The starting design is a 73-residue minibinder set against uL18, a protein of the large bacterial ribosomal subunit.

Target sequence: MPATSSRQLRHRRLRKKVSGTAERPRLAIHFSGHHITAQVIDDHTGLTLASVHTTEEQFRKEKESRPNVVTSIKVGKLIAERGLAKKIKKIVFDRGGFNYHGKVKALADAARAAGFEF

Starting design: SDEQLRTLKDFASELYEAIDDDRAARRVARRTLAWLRRNGISVRDAIRVFMEALAPANPEAAERIRRLVLELQ

Predicted structure:
């Protein structure tokens, strides 16, 4: 199993590609050693409709950019708020090859609780 | 303080990650309680922070953490 964190290899080798549309865009997540990124993407146009990066000042100012559970919850809530502000409610969740536990699950659960449907 | 709040959120994250491993969860909870005692922070106030941080994503896990901390205090 590809246990390495090479996102390019994981993206290429996913058996069932997750694809988003304008009507149900893809919520893509990425965890690095220092940061979390969440994006709502329309794969047909290639446009990112909403995003959250823990490099943003609100995360840096509070030292909450580290990829832990509490930060993941804040990211999940915020990406859902930003998506909903653009009238995006239905999404397809793409964990990007990261295991669905701890942080990933916390992010997804927070996004769902904040109003994303998936 | 702001520094204390950040430390509480760090403990909340550790507890959440450990909650399904009883030995690990108890170890983190004991460290948390020792830190609270040293800093004069009530267990009730710490639990409020934990619940606010974690319940939006998983109220069941947050409740398990609350019970564990109260058990060990």

The binder meets the target with helices 1 and 3. From helix 1, S13, Y16 and E17 gather around target V69, with Y16 also reaching target A106 and S13 hydrogen-bonding to the backbone of target V70. Binder K9 lies against target V70 and forms a salt bridge with target E64, close to the positive charge of target K74. From helix 3, A53 rests on target V70, and A57 on target I73 and A110.

All structures and changes in binding described here come from computation, and none has been checked by experiment. Each trial makes one or more swaps in the parent, the best design so far, and is judged against it.

## Trial 1: positions 10 and 12

Q: What do D10→L and A12→V, both in binder helix 1, do together?

A: They are predicted to impair binding. In the parent, D10 only brushes target R66 and N68, and A12 grazes target V70. The variant cannot be placed reliably on the target, so its contacts offer no explanation, and neither swap can be singled out. The starting design remains the parent.

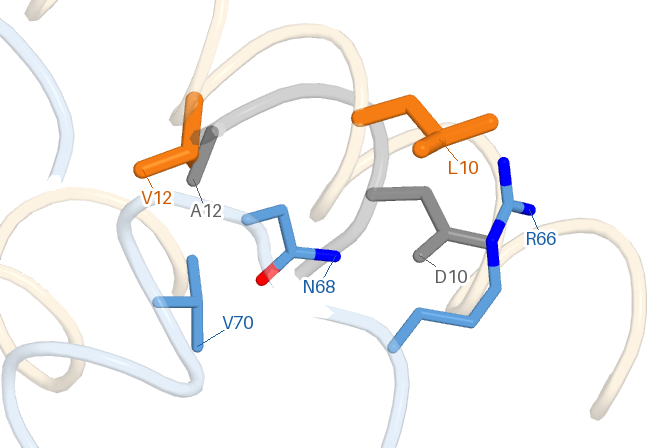
D10→L and A12→V with target R66, N68 and V70, showing old side chains in gray, new ones in orange and target residues in blue. These views use one predicted model apiece and draw its polar contacts as dashes; the text follows the consensus of the predictions, so the two can differ.

## Trial 2: position 58

Q: What follows from N58→S, in the loop after helix 3?

A: The modelled interface improves. N58 has only a glancing contact with target K105, and S58 has no lasting contact with the target at all. The contacts do not explain the gain, though a smaller residue may suit the loop better. S58 is carried forward.

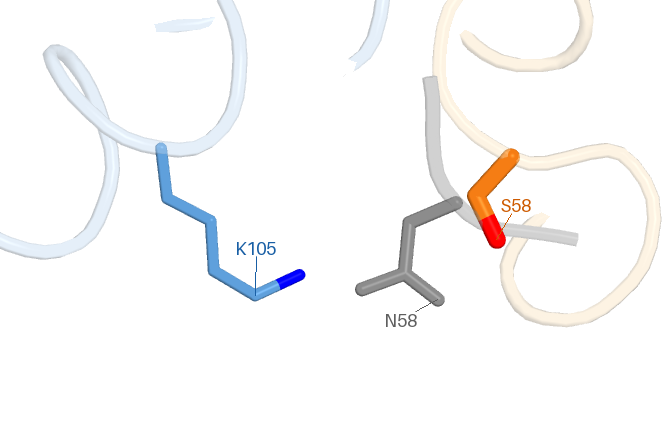
N58→S with target K105.

## Trial 3: position 54

Q: How does the design respond to L54→A in helix 3?

A: Predicted binding is greatly reduced. L54 touches target V69, V70 and I73 only lightly, yet with alanine no dependable bound arrangement emerges. The leucine may support the binder's helices beside this hydrophobic patch, which a methyl group could not do. L54 stays.

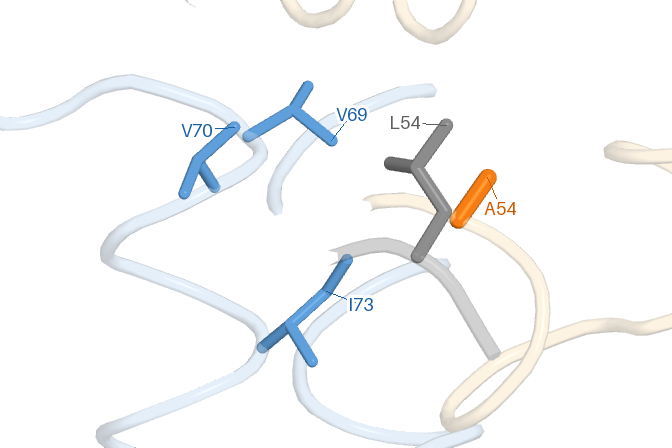
L54→A with target V69, V70 and I73.

## Trial 4: positions 54 and 57

Q: What happens when L54→I is paired with A57→L in helix 3?

A: The pair is predicted to destabilize the complex severely. The parent has L54 at the edge of target V69, V70 and I73, and A57 against I73, while the variant's placement is uncertain. Isoleucine branches nearer the backbone, and leucine needs more room than alanine, so either could disturb the fit. Both are discarded.

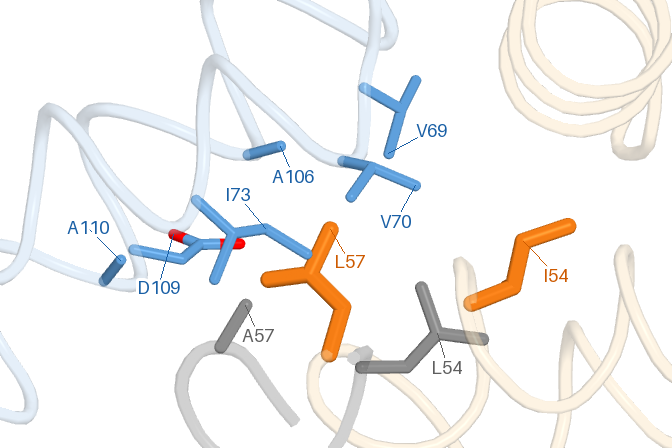
L54→I and A57→L with target V69, V70, I73, A106, D109 and A110.

## Trial 5: position 53

Q: What is the effect of A53→L in helix 3?

A: Predicted binding is essentially unchanged. Leucine rests on target V70 just as alanine does and finds no new partner. The extra hydrophobic bulk seems tolerated but unrewarded, and the parent keeps A53.

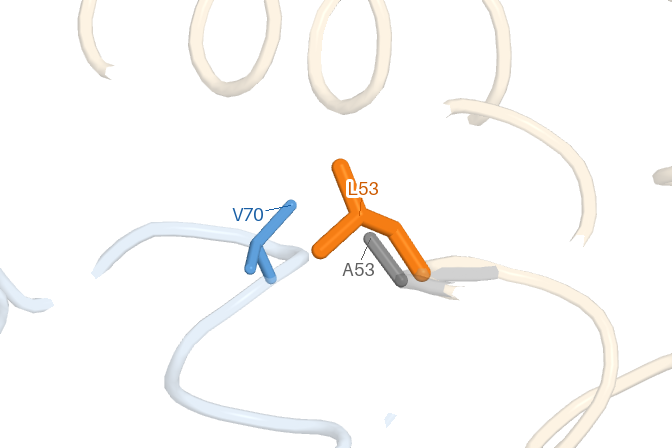
A53→L with target V70.

## Trial 6: position 17

Q: How does the charge reversal E17→K in helix 1 fare?

A: The modelled interface deteriorates. E17 lies against target V69 and G102, whereas K17 retains only V69. A salt bridge appears elsewhere, between binder D2 and target K63, without making up the difference. Glutamate's reach and negative charge may both suit this spot, since target G102 is followed by the positive K103. E17 is retained.

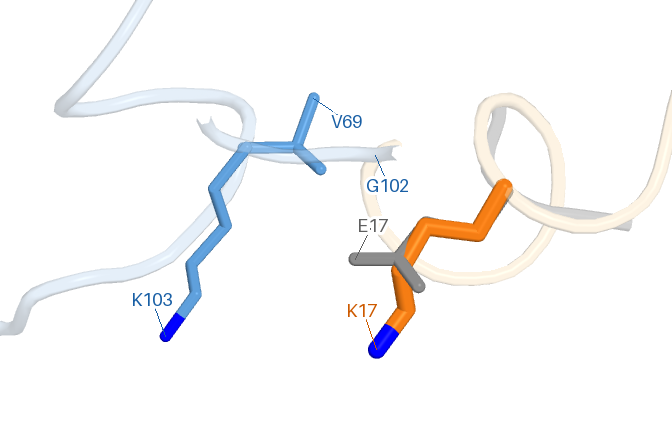
E17→K with target V69, G102 and K103.

## Trial 7: position 16

Q: What does Y16→M in helix 1 do?

A: It is predicted to impair binding heavily. The tyrosine spans target V69 and A106, and with methionine the model finds no convincing way to seat the binder. A flexible chain, although hydrophobic, probably cannot replace the broad, rigid ring. The swap is dropped.

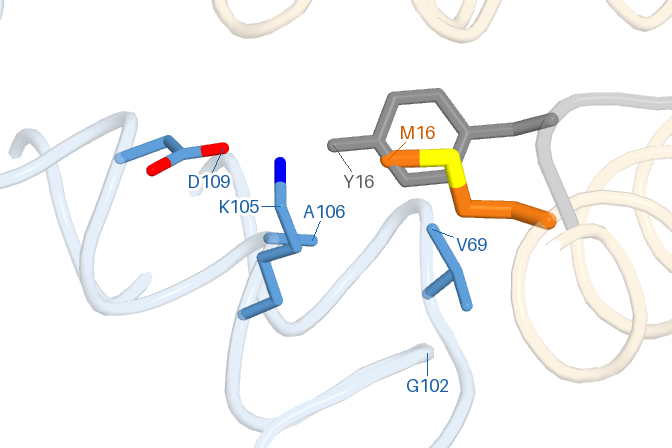
Y16→M with target V69, G102, K105, A106 and D109.

## Trial 8: positions 16 and 54

Q: What comes of Y16→F in helix 1 together with L54→V in helix 3?

A: Predicted binding falls sharply. In the parent, Y16 covers target V69 and A106, and L54 skims target V69, V70 and I73; the variant has no well-defined position. Phenylalanine removes only a hydroxyl, while valine shortens a residue already shown to be sensitive. L54→V could account for the loss, so the value of the hydroxyl remains unknown. Neither swap is kept.

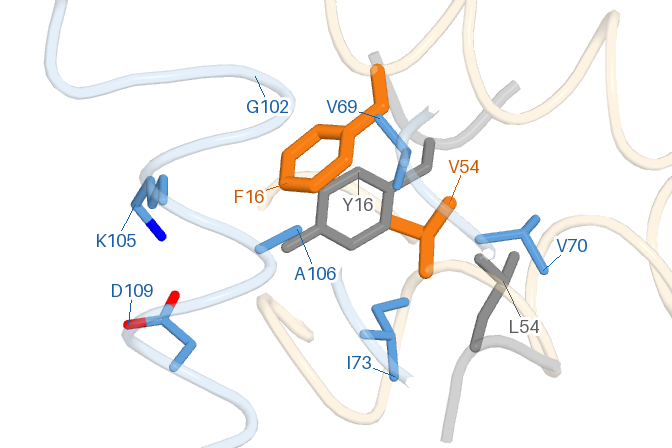
Y16→F and L54→V with target V69, V70, I73, G102, K105, A106 and D109.

## Trial 9: position 12

Q: How does A12→L in helix 1 affect the complex?

A: It is predicted to destabilize it. Leucine grazes target V70 as faintly as alanine does. Binder A57 gains a contact with target D109, but binder S13 loses its hydrogen bond to the backbone of target V70. Added bulk may nudge helix 1 out of place, which would also fit the result with valine in trial 1. A12 stays.

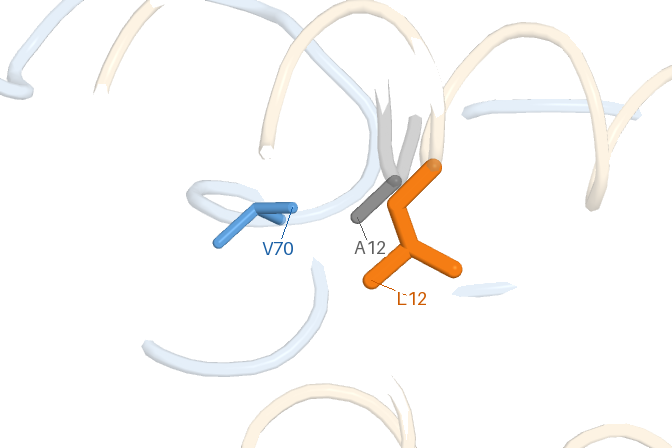
A12→L with target V70.

## Trial 10: position 9

Q: What follows from K9→N in helix 1?

A: The modelled interface improves markedly. K9 forms a salt bridge with target E64 but also sits near the like charge of target K74. The short, neutral N9 hydrogen-bonds to E64 and still rests on target V70, without that repulsion. Elsewhere, binder D2 packs and forms a salt bridge with target K63, and binder R6 gains a backbone hydrogen bond with target R66. Relieving the charge conflict plausibly lets helix 1 settle against this target loop. N9 joins S58 in the parent.

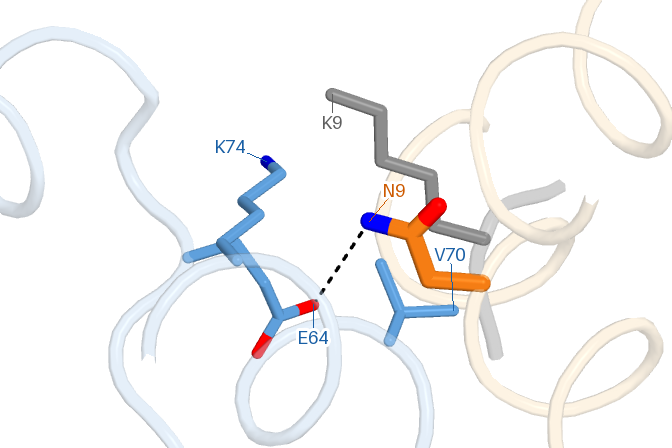
K9→N with target E64, V70 and K74.

## Trial 11: position 6

Q: What is the effect of R6→N in helix 1?

A: A large loss of binding is predicted. R6 lies along target R66 and shares a backbone hydrogen bond with it, whereas the N6 variant yields no trustworthy complex. Asparagine probably lacks the reach to lie along the target loop, and it is also less favorable in a helix. R6 is retained.

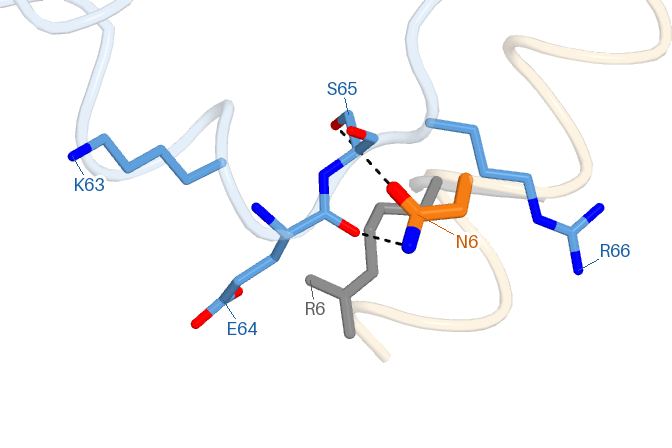
R6→N with target K63, E64, S65 and R66.

## Trial 12: position 53

Q: How does the design respond to A53→M in helix 3?

A: Predicted binding is reduced. Methionine contacts target V70, as alanine does, but helix 1 changes its contacts: binder N9 gains a hydrogen bond to target N68, and binder E17 leaves target G102. Since leucine was tolerated in an earlier parent, methionine's longer reach may be what shifts the binder. The parent keeps A53.

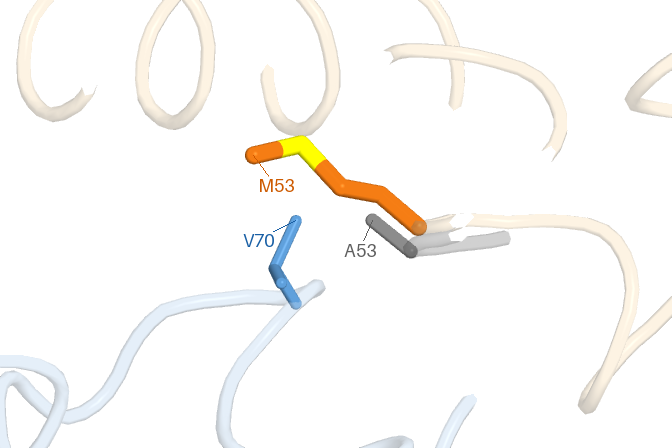
A53→M with target V70.

## Trial 13: positions 10 and 61

Q: What do D10→K in helix 1 and A61→K in helix 4 do together?

A: They are predicted to stabilize the complex. D10's salt bridge with target R66 gives way to a faint contact between K10 and target N68. A61 has no persistent target contact, while K61 lands near the like charge of target K105. Binder D2 loses its hold on target K63, and binder R6 its backbone hydrogen bond with target R66.

The clearest gain is that binder S13 now packs against target N68. Helix 1 may sit better as a result, but the contacts largely leave the improvement unexplained, and neither lysine can be credited alone. Both are carried forward.

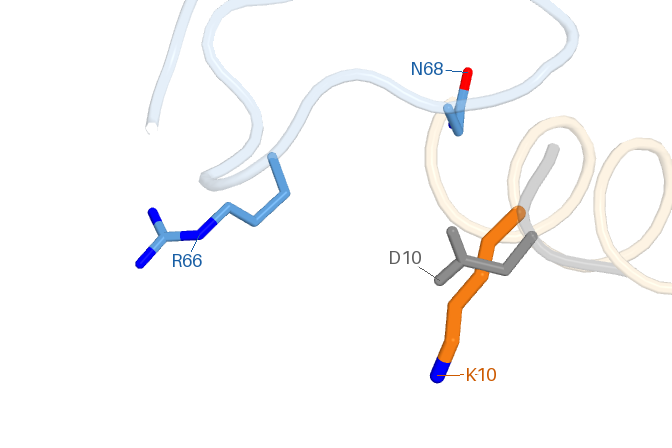
D10→K with target R66 and N68.

## Trial 14: position 53

Q: What does A53→W in helix 3 do?

A: The modelled interface deteriorates badly. Tryptophan still has only target V70 as a packing partner, and binder N9 again picks up a hydrogen bond to target N68. The contacts do not account for so large a loss, but the results with leucine, methionine and tryptophan suggest limited room here. A53 stays.

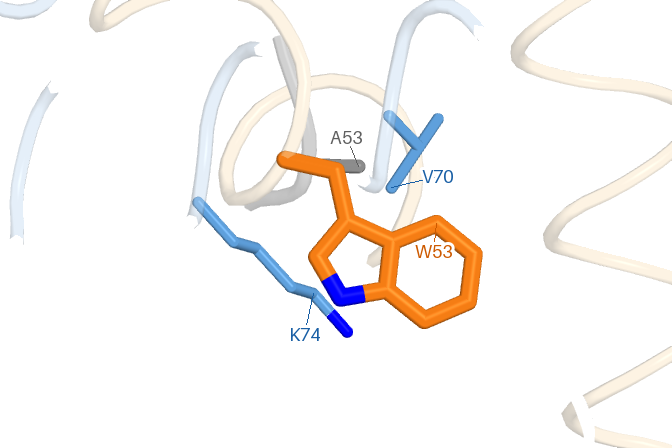
A53→W with target V70 and K74.

## Trial 15: position 57

Q: How does A57→S in helix 3 fare?

A: The swap is predicted to impair binding. Serine keeps alanine's contacts with target I73 and A110 and adds a hydrogen bond to the backbone of target A106. That bond probably does not repay the cost of taking a hydroxyl out of water and into a nonpolar site. A57 is retained.

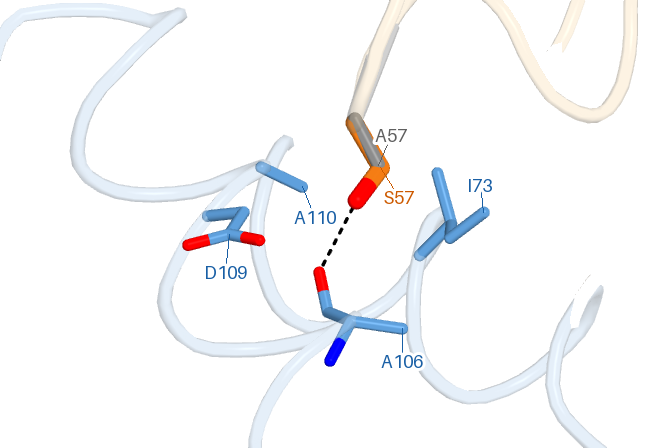
A57→S with target I73, A106, D109 and A110.

## Trial 16: position 17

Q: What comes of E17→D in helix 1?

A: Predicted binding drops steeply. E17 packs against target V69, whereas aspartate, one carbon shorter, only brushes target V69 and G102. The charge is the same, so length seems to matter: lysine, which kept the V69 contact, cost less in its own trial. The swap is dropped.

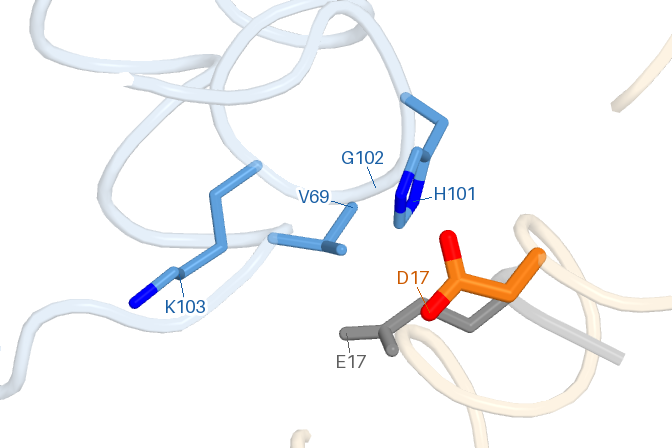
E17→D with target V69, H101, G102 and K103.

## Trial 17: positions 13 and 54

Q: What happens when S13→L in helix 1 is paired with L54→S in helix 3?

A: The pair is predicted to destabilize the complex greatly. S13 nestles against target N68 and V69, hydrogen-bonding to N68 and to the backbone of target V69 and V70, while L54 lightly touches target V69, V70 and I73. The variant's bound position is unresolved. Leucine cannot supply serine's hydroxyl, and serine removes the hydrophobic bulk at 54, so either could be responsible. The parent is unchanged.

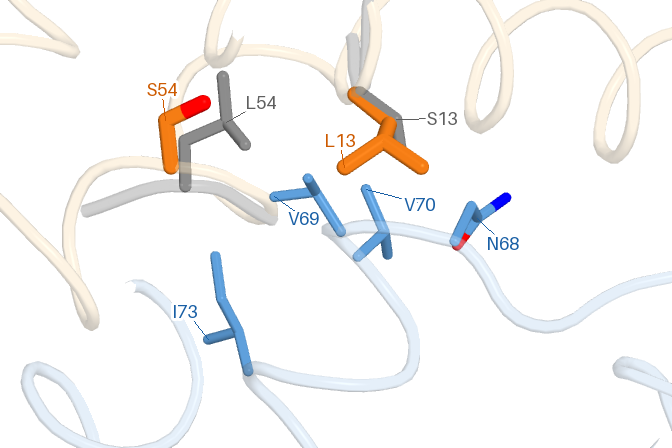
S13→L and L54→S with target N68, V69, V70 and I73, with the variant overlaid on the parent's pose.

## The resulting design

The best design is the one from trial 13, carrying K9→N, D10→K, N58→S and A61→K. Its interface is modelled with confidence, and it is predicted to bind far better than the starting design.

Final design: SDEQLRTLNKFASELYEAIDDDRAARRVARRTLAWLRRNGISVRDAIRVFMEALAPASPEKAERIRRLVLELQ

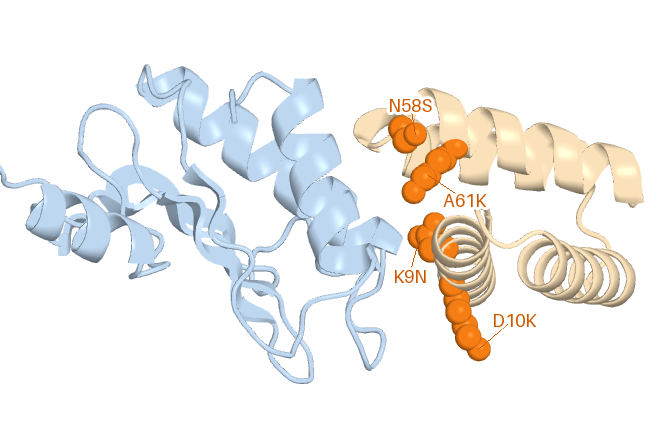
The whole final complex, with the target in pale blue, the binder in pale orange and the side chains that differ from the start as orange spheres.

## What this target wants

The predictions favor a close fit around the hydrophobic patch of target V69, V70 and I73, with polar contacts along its edge. On binder helix 1, that means a small hydrogen-bonding serine at 13, a broad tyrosine at 16 and a full-length glutamate at 17, all meeting target V69. The case for S13 rests on its contacts, since it was never swapped alone. Position 9 does better with neutral asparagine than with lysine near target K74, and position 6 prefers the long arginine, which finally lies against target E64, to asparagine.

On helix 3, the predictions favor alanine at 53, over target V70, though leucine is tolerated, and alanine at 57, where it joins binder P56 against target I73. Leucine should stay at 54: despite its slight contact with the target, every variant lacking it fares far worse. Serine is favored at 58, and the lysines at 10 and 61 are supported only as a pair.

The changes to avoid, by these predictions, are added bulk at 12, long or very large side chains at 53, a polar group at 57, methionine at 16, and a shorter or positive residue at 17.